Fitting a minibinder to a RusA family endodeoxyribonuclease

The most distinctive residue at this site is a loop tryptophan, which offers a binder both a broad aromatic face and a hydrogen bond donor. It belongs to a RusA family crossover junction endodeoxyribonuclease from Caulobacteraceae, the target of a 65-residue minibinder. Every structure here was generated by a model, and every binding effect was predicted from those structures rather than measured.

Target sequence: MSNEIDNLKWLGGAVVRGRTIGDVWQFEINEVTSQARVYKQALHEFFRTQMPLRPKWGEFEVDVQIHLNPNFPQIDVDNVAKAVLDGIKSHVFVDDSQIMRLLVEKLPSESEKLFIEVRKR

Starting binder: SPYENNPNVYPVVVYPKDGDPYVVVVDEDGKVLYVSDPDKANEITTVSKEELEAAKKGGFAFLDV

Backbone model:
């Protein structure tokens, strides 16, 4: 319960949950799949129904953590990143050209999820 | 961006019938100044008064095209 340093409330939660902390946006997608288009679709639906945002100008950085069981089939980090960026585009920022740094990484985990952090510089 | 820090323009999200959401920027009169999806640039040139007022209030605006 009190494990989180940040006690701000998450929105959503069935497939995608998200929250905004000043100039930081955090999202979790509660599944990992080789069908990357699923991430884009889930994010658009989340923003439409659970967390409507006004897109912002300026410069952004994005981290994408792919939490995978070691036995999970191969996943291409660039395909995941593209789908995630396509899903947050228009909602958090106006266009992908606003992204100045992108980090995408696989992390071994027993729970399979994406964790996404977007930061305005 | 020429629109950053401009209090008289309003970015809004458009949810089209087909395809992915995109952004338009509108002025105080509802004229569309910028469309983030180049394939849509000629399809939306104004927004309704209702949509403009929602955008001005700093809330969320949804356009059906």
């Amino acid at each position: 319960m009190s494990n989180e340093i940040d006690n701000l409330k998450w929105l959503g939660g069935a497939v995608v949950r998200g929250r905004t902390i000043g100039d930081v946006w955090q999202f979790e997608i509660n599944e990992v799949t080789s069908q990357a288009r699923v991430y884009k679709q889930a994010l658009h639906e989340f923003f439409r129904t659970q967390m409507p945002l006004r897109p912002k100008w300026g410069e952004f950085e994005v981290d994408v953590q792919i939490h995978l069981n070691p036995n999970f089939p191969q996943i291409d980090v660039d395909n995941v990143a593209k789908a995630v960026l396509d899903g947050i585009k228009s909602h958090v920022f106006v266009d992908d050209s606003q992204i100045m740094r992108l980090l995408v990484e696989k992390l071994p985990s027993e729970s399979e999820k994406l964790f996404i952090e977007v930061r305005k510089r | 961006s020429p629109y950053e820090n401009n209090p008289n323009v309003y970015p809004v999200v458009v949810y089209p019938k087909d395809g992915d959401p995109y952004v338009v920027v509108v002025d105080e009169d509802g004229k569309v100044l910028y469309v983030s999806d180049p394939d849509k640039a000629n399809e939306i040139t104004t927004v309704s008064k209702e949509e403009l007022e929602a955008a001005k209030k700093g809330g969320f605006a949804f356009l059906d095209v």

At the start, binder S1, Y3, E4, V25 and Y34 surrounded that tryptophan, W57. Binder P11, V13, F60 and F62 followed the target loop from P52 to P55, while binder V23 lay against target P55, S90 and V94. Binder Y15, D20 and P21 reached the helical target residues R48, K40 and H44, respectively. This design was the first lead.

The V23Y/K56R mutant was predicted to bind less tightly than the starting design. Tyrosine at binder strand position 23 kept target V94 but lost P55 and S90, and binder P21 lost its backbone hydrogen bond to S90. The ring may have been too bulky, though K56R also removed a faint contact with target R54.

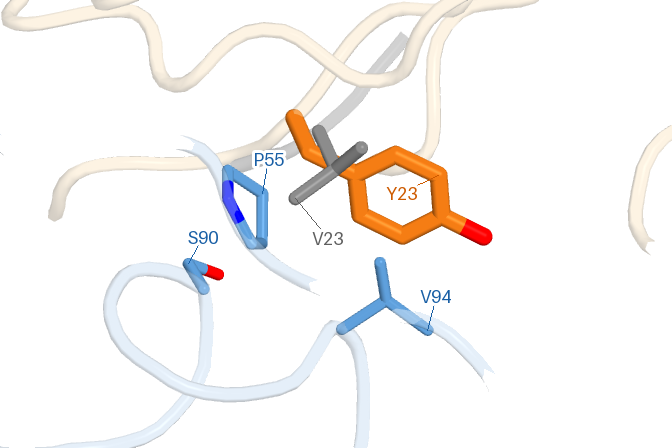
V23Y beside target P55, S90 and V94, with the old side chain gray, the new one orange and target residues blue. The close-ups each come from a single predicted structure, whose polar contacts are dashed; the text goes by what most predictions agree on, which may be fewer bonds.

The predicted effect of V13Y/S36F/A55Y on affinity was strongly detrimental. Binder V13 had rested on target P55, S36 had grazed target V94, and the A55 backbone had hydrogen bonded to target R54. The mutant could not be placed reliably, so crowding by the new rings is only a guess.

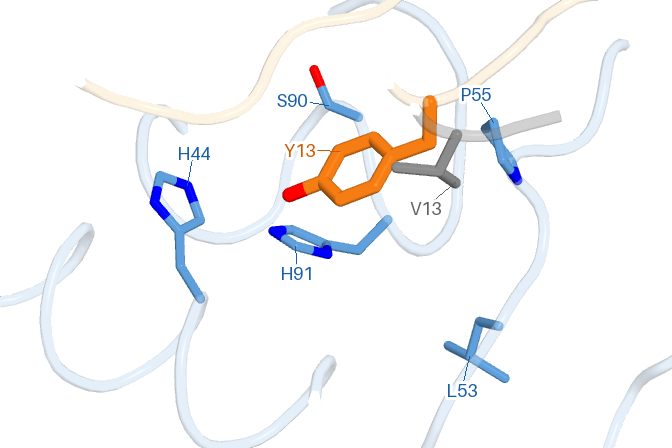
V13Y with target H44, L53, P55, S90 and H91.

For E4R/Y34L, computed affinity showed a large decline from the current lead. Both original binder residues had touched target W57. No dependable complex emerged, but reversing a charge and removing an aromatic partner could each have disturbed the packing around the indole.

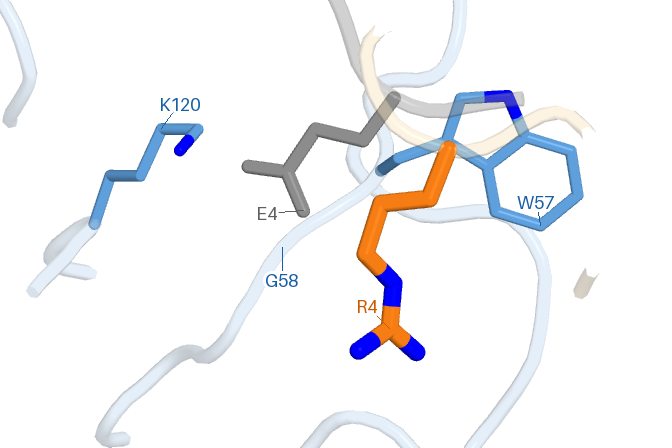
E4R with target W57, G58 and K120.

The V23L/Y34Q/F60L mutant was expected to bind far less tightly, and its position was uncertain. It lengthened the valine facing target P55, put a polar group where tyrosine had met target W57, and removed the ring covering target P52 and L53. Any of these might have spoiled a hydrophobic fit.

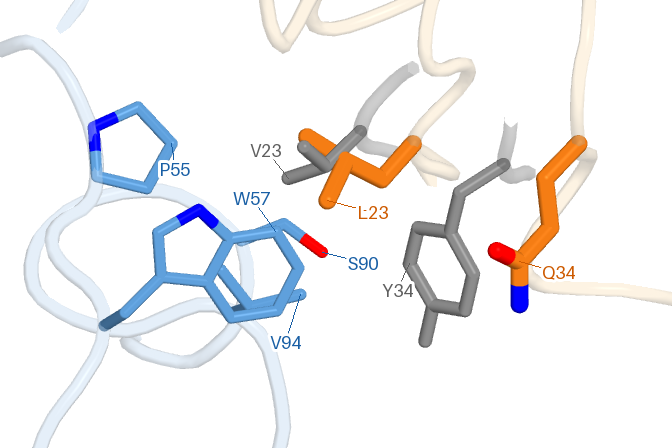
V23L and Y34Q with target P55, W57, S90 and V94.

The modelled effect of S1N/S48D/K57E on affinity was beneficial, and this mutant became the current lead. Binder N1 still touched target W57, while D48 and E57 made no lasting contact. Binder Y15 gained a hydrogen bond to the target H44 backbone, and G59 replaced A55 as the binder's backbone partner for target R54. Added negative charge may have suited a site bearing lysine and arginines, but no mutation was isolated.

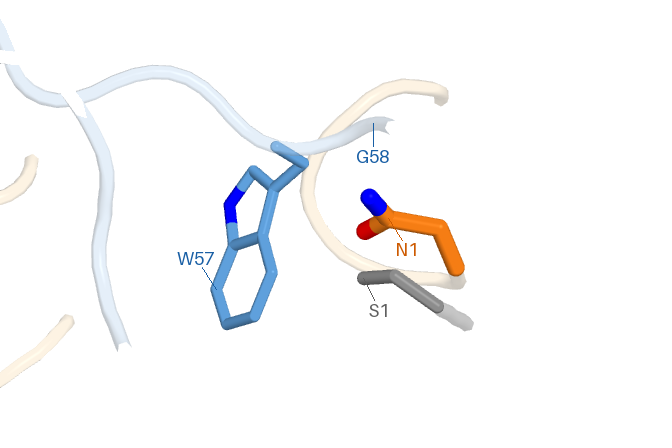
S1N with target W57 and G58.

For G59S/F60Y, predicted affinity fell far below the new lead. Binder position 59 lost its backbone hydrogen bond to target R54, and the ring at 60, previously spread across target P52, L53 and R54, kept only P52. Binder F62 also came away from target R48 and P52. The loop may have needed glycine's flexibility, a ring without a hydroxyl, or both.

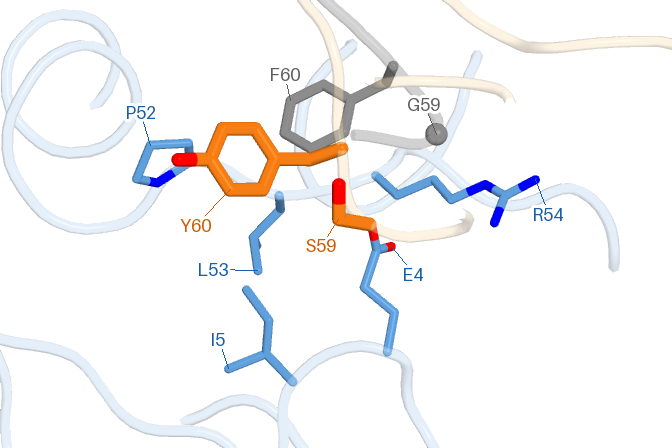
F60Y and G59S with target E4, I5, P52, L53 and R54.

The N8D/E51A mutant was predicted to bind more tightly than the current lead, and both mutations were carried forward. Neither binder position, one in a loop and one in a helix, steadily touched the target before or after. Binder Y34 gained contact with target V94, but the contacts did not really explain the improvement.

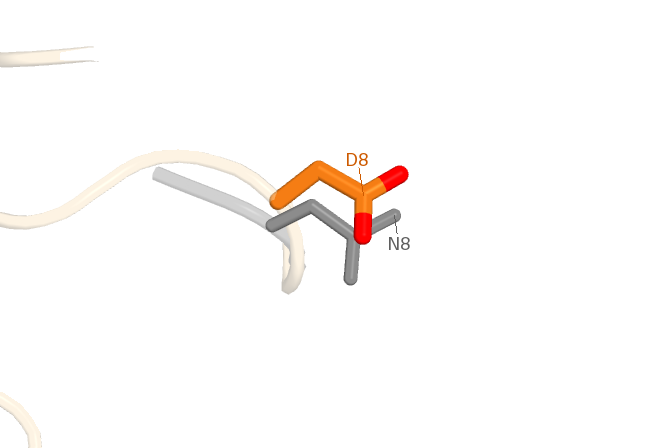
N8D, with no target residue close enough to be drawn.

The expected effect of Y3L/P21A on affinity was detrimental. Binder L3 sat more fully against target W57 than the tyrosine had. Binder A21 kept the backbone hydrogen bond to target S90 but lost target H44, and neighboring D20 stopped packing against target K40. Proline may have both supplied surface and held this loop in shape.

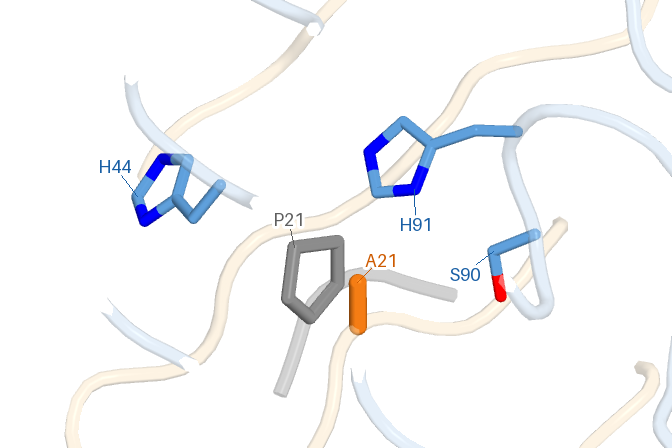
P21A with target H44, S90 and H91.

For N1P/P7E/P11Q, modelled affinity declined steeply. Binder P1 still met target W57, and position 7 stayed off the interface. Binder Q11 traded contact with target R54 for hydrogen bonds to the target's P55 backbone and W57. Meanwhile, binder D20 and Y34 lost packing against target K40 and V94, respectively. The new bonds evidently did not offset the combination's costs.

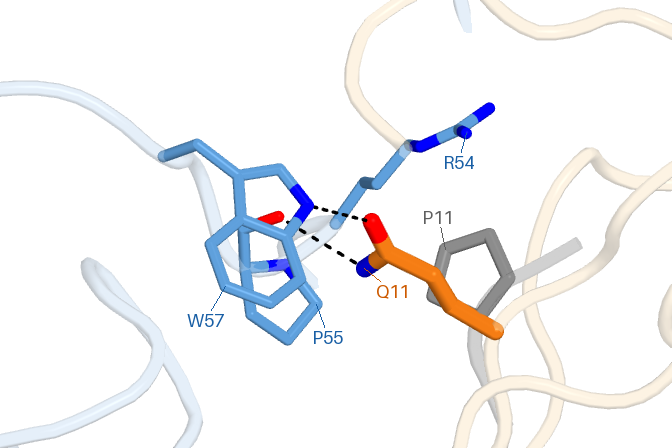
P11Q with target R54, P55 and W57.

The N1L/Y15L/V23I mutant was computed to bind much less tightly, with no trustworthy bound arrangement. Binder Y15 had lain against target R48 and H91 while hydrogen bonding to the H44 backbone, a double role that leucine cannot fill. That was a plausible cause, though the changes beside target W57 and P55 could have contributed.

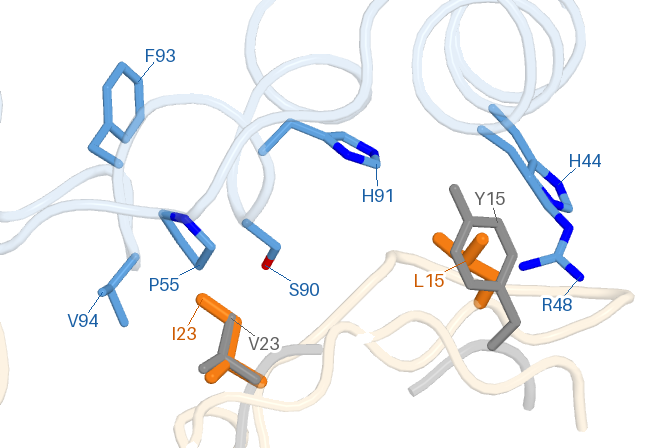
V23I and Y15L with target H44, R48, P55, S90, H91 and V94.

The predicted effect of D20Y/P21A on affinity was severely detrimental. Binder D20 had sat near the like-charged target D86, but it also formed a salt bridge with target K40. Tyrosine removed the charge behind both interactions, and alanine removed the adjacent proline's rigidity. The model settled on no clear placement.

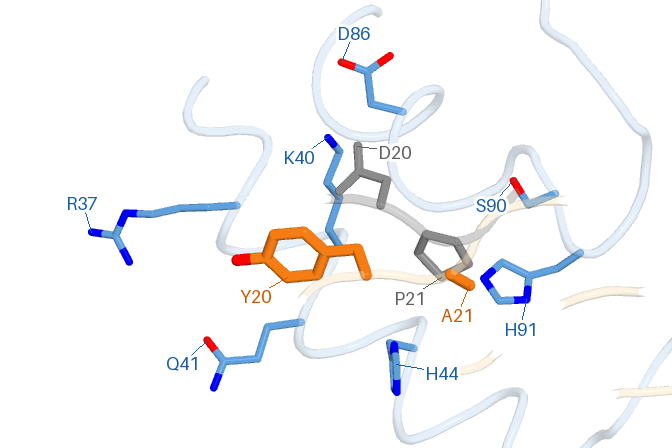
D20Y and P21A with target K40, H44, D86 and S90.

For P21S/Y34F/D64S, expected affinity declined from the current lead. Binder S21 hydrogen bonded to target S90 and the K89 backbone but gave up H44. Binder F34 held target W57 while losing V94, and D64S removed a salt bridge to target R48. The added polar contact apparently did not repay those losses.

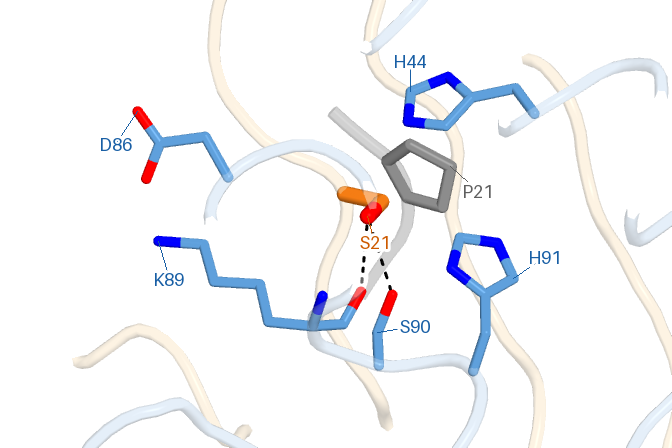
P21S with target H44, D86, K89, S90 and H91.

The P11Q/A41V/G58K mutant was predicted to bind more tightly and became the current lead. Binder Q11 again hydrogen bonded to the target's P55 backbone and W57, this time keeping contact with R54, and binder Y15 gained a hydrogen bond to target H91. An amide can both donate and accept, which suits a carbonyl beside an indole NH. Binder V41 and K58 made no steady contact, so glutamine was the likeliest contributor, though its earlier showing suggested that context mattered.

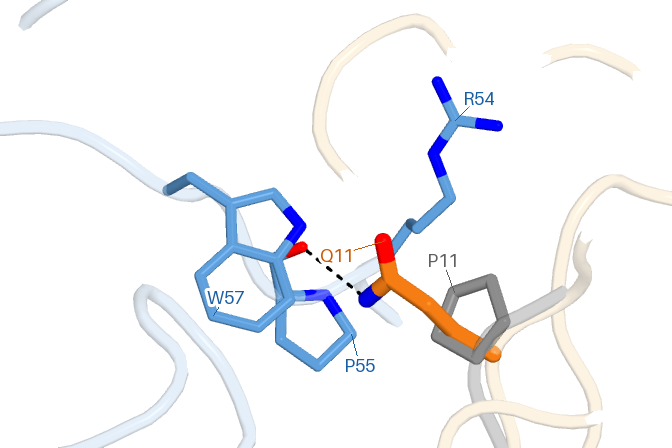
P11Q with target R54, P55 and W57.

The computed effect of E4V/D20Y/P21R on affinity was strongly detrimental. Binder E4 had touched target W57, D20 had paired with target K40, and P21 had leaned on target H44. No reliable structure resulted, but exchanging an acid and a proline for bulky residues, one positive, probably suited the lysine's surroundings poorly.

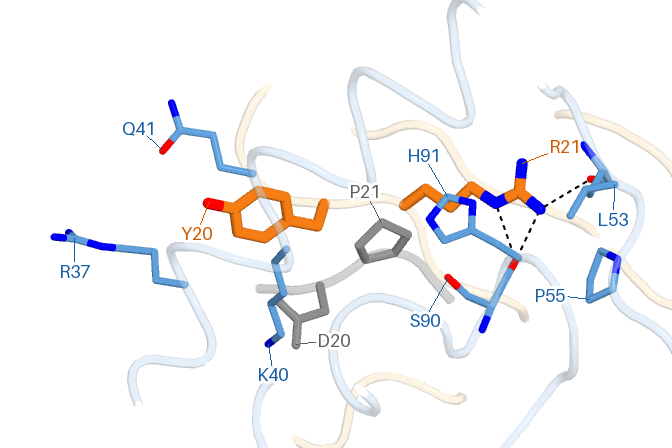
P21R and D20Y with target R37, K40, Q41, S90 and H91.

For Q11E/D20Y/D64Y, predicted affinity dropped sharply, and the binding geometry was unresolved. The tyrosines replaced the acids that had paired with target K40 and R48. Glutamate at binder position 11 also lacked the side-chain donor that a bond to the target P55 carbonyl would need.

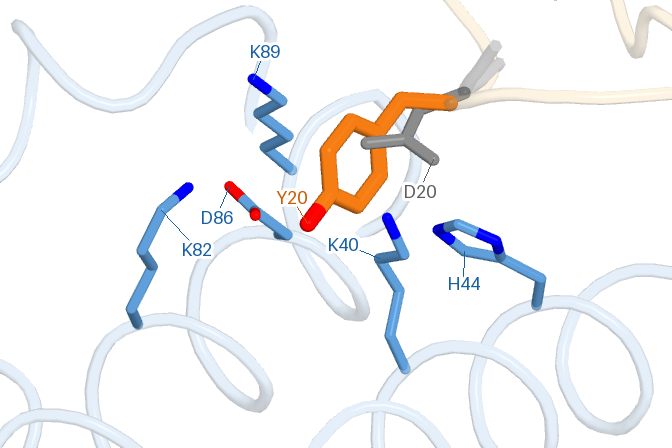
D20Y, laid onto the earlier design's pose, with target K40, H44, K82, D86 and K89.

The N1D/D20L/V25K mutant was expected to bind far less tightly than the current lead. It put charges at binder positions that had packed against target W57 and removed the charge facing target K40. Both changes looked chemically mismatched, although there was no credible complex to confirm that reading.

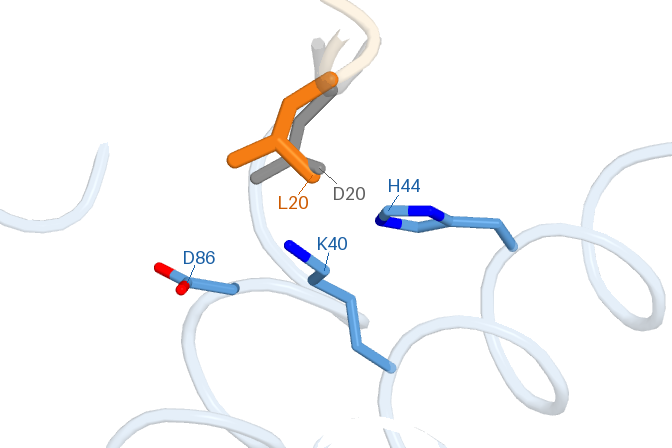
D20L, laid onto the earlier design's pose, with target K40, H44 and D86.

The modelled effect of V13L/D20E on affinity was heavily detrimental. Binder E20 kept the salt bridge to target K40 and hydrogen bonded to H44, whereas binder L13 moved from target P55 to S90. Binder Y15 lost its hydrogen bond to target H91, and binder F60 and F62 lost target P52 and R48, respectively. A little extra length at either position may have shifted the wider interface.

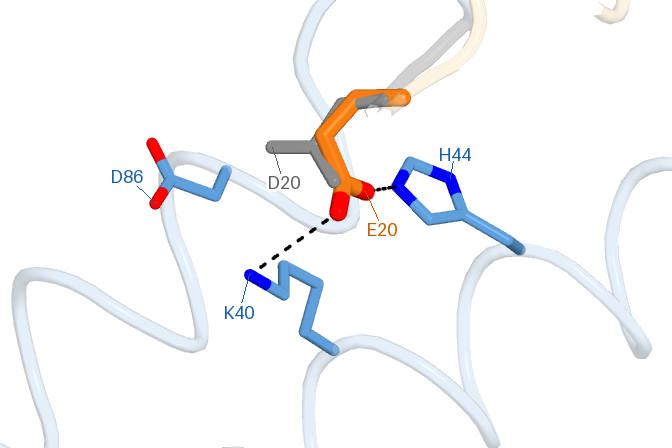
D20E with target K40, H44 and D86.

For E4K/F62L, computed affinity fell a long way below the current lead. Binder K4 no longer held contact with target W57, and L62 kept target R48 but lost P52. Leucine seemed too small to span what the phenyl ring had covered, though the charge reversal may have mattered as much.

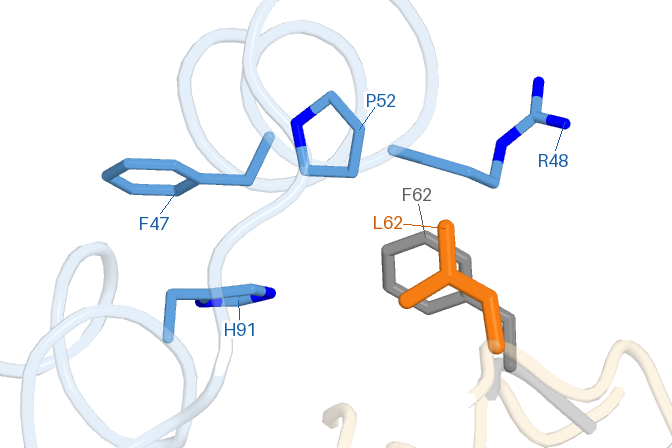
F62L with target F47, R48, P52 and H91.

The P21A/V23T/F60L mutant was predicted to bind much less tightly and could not be positioned with confidence. It trimmed the proline beside target H44, added a hydroxyl where valine had met target P55 and V94, and removed the ring along target P52 to R54. Lost nonpolar packing was a reasonable suspicion.

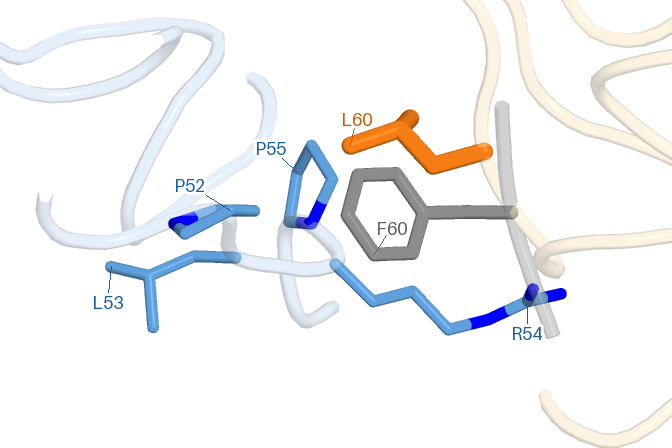
F60L with target P52, L53, R54 and P55.

The best design overall was the lead that added P11Q, A41V and G58K to the retained S1N, S48D, K57E, N8D and E51A. It was predicted to bind far better than the start, with a confidently modelled interface.

Final binder: NPYENNPDVYQVVVYPKDGDPYVVVVDEDGKVLYVSDPDKVNEITTVDKEALEAAKEKGFAFLDV

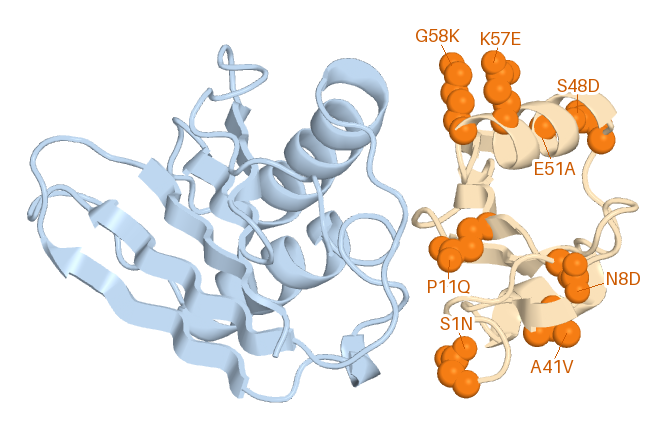
The whole final complex, with the target pale blue, the binder pale orange and side chains that differ from the start as orange spheres.

Taken together, the predictions favored a binder that enclosed target W57 with N1, Y3, E4, V25 and Y34 and, in the final background, offered it and the target P55 backbone an amide at position 11. They favored compact valines at binder positions 13 and 23 against target P55, and phenylalanines at 60 and 62 around target P52, preceded by glycine at 59. Toward the target helix, the preferred binder residues were tyrosine at 15 for both packing and hydrogen bonding, proline at 21, and aspartates at 20 and 64 for target K40 and R48.

The predictions disfavored combinations that enlarged those valines, replaced the rings at binder positions 15, 34, 60 or 62 with leucine, put a positive charge at 4, or altered binder D20, even to glutamate. Every mutant carried several mutations, so each positional preference remains an inference. The predicted gains all came from mutants that left these core side chains intact and mostly changed positions outside the interface.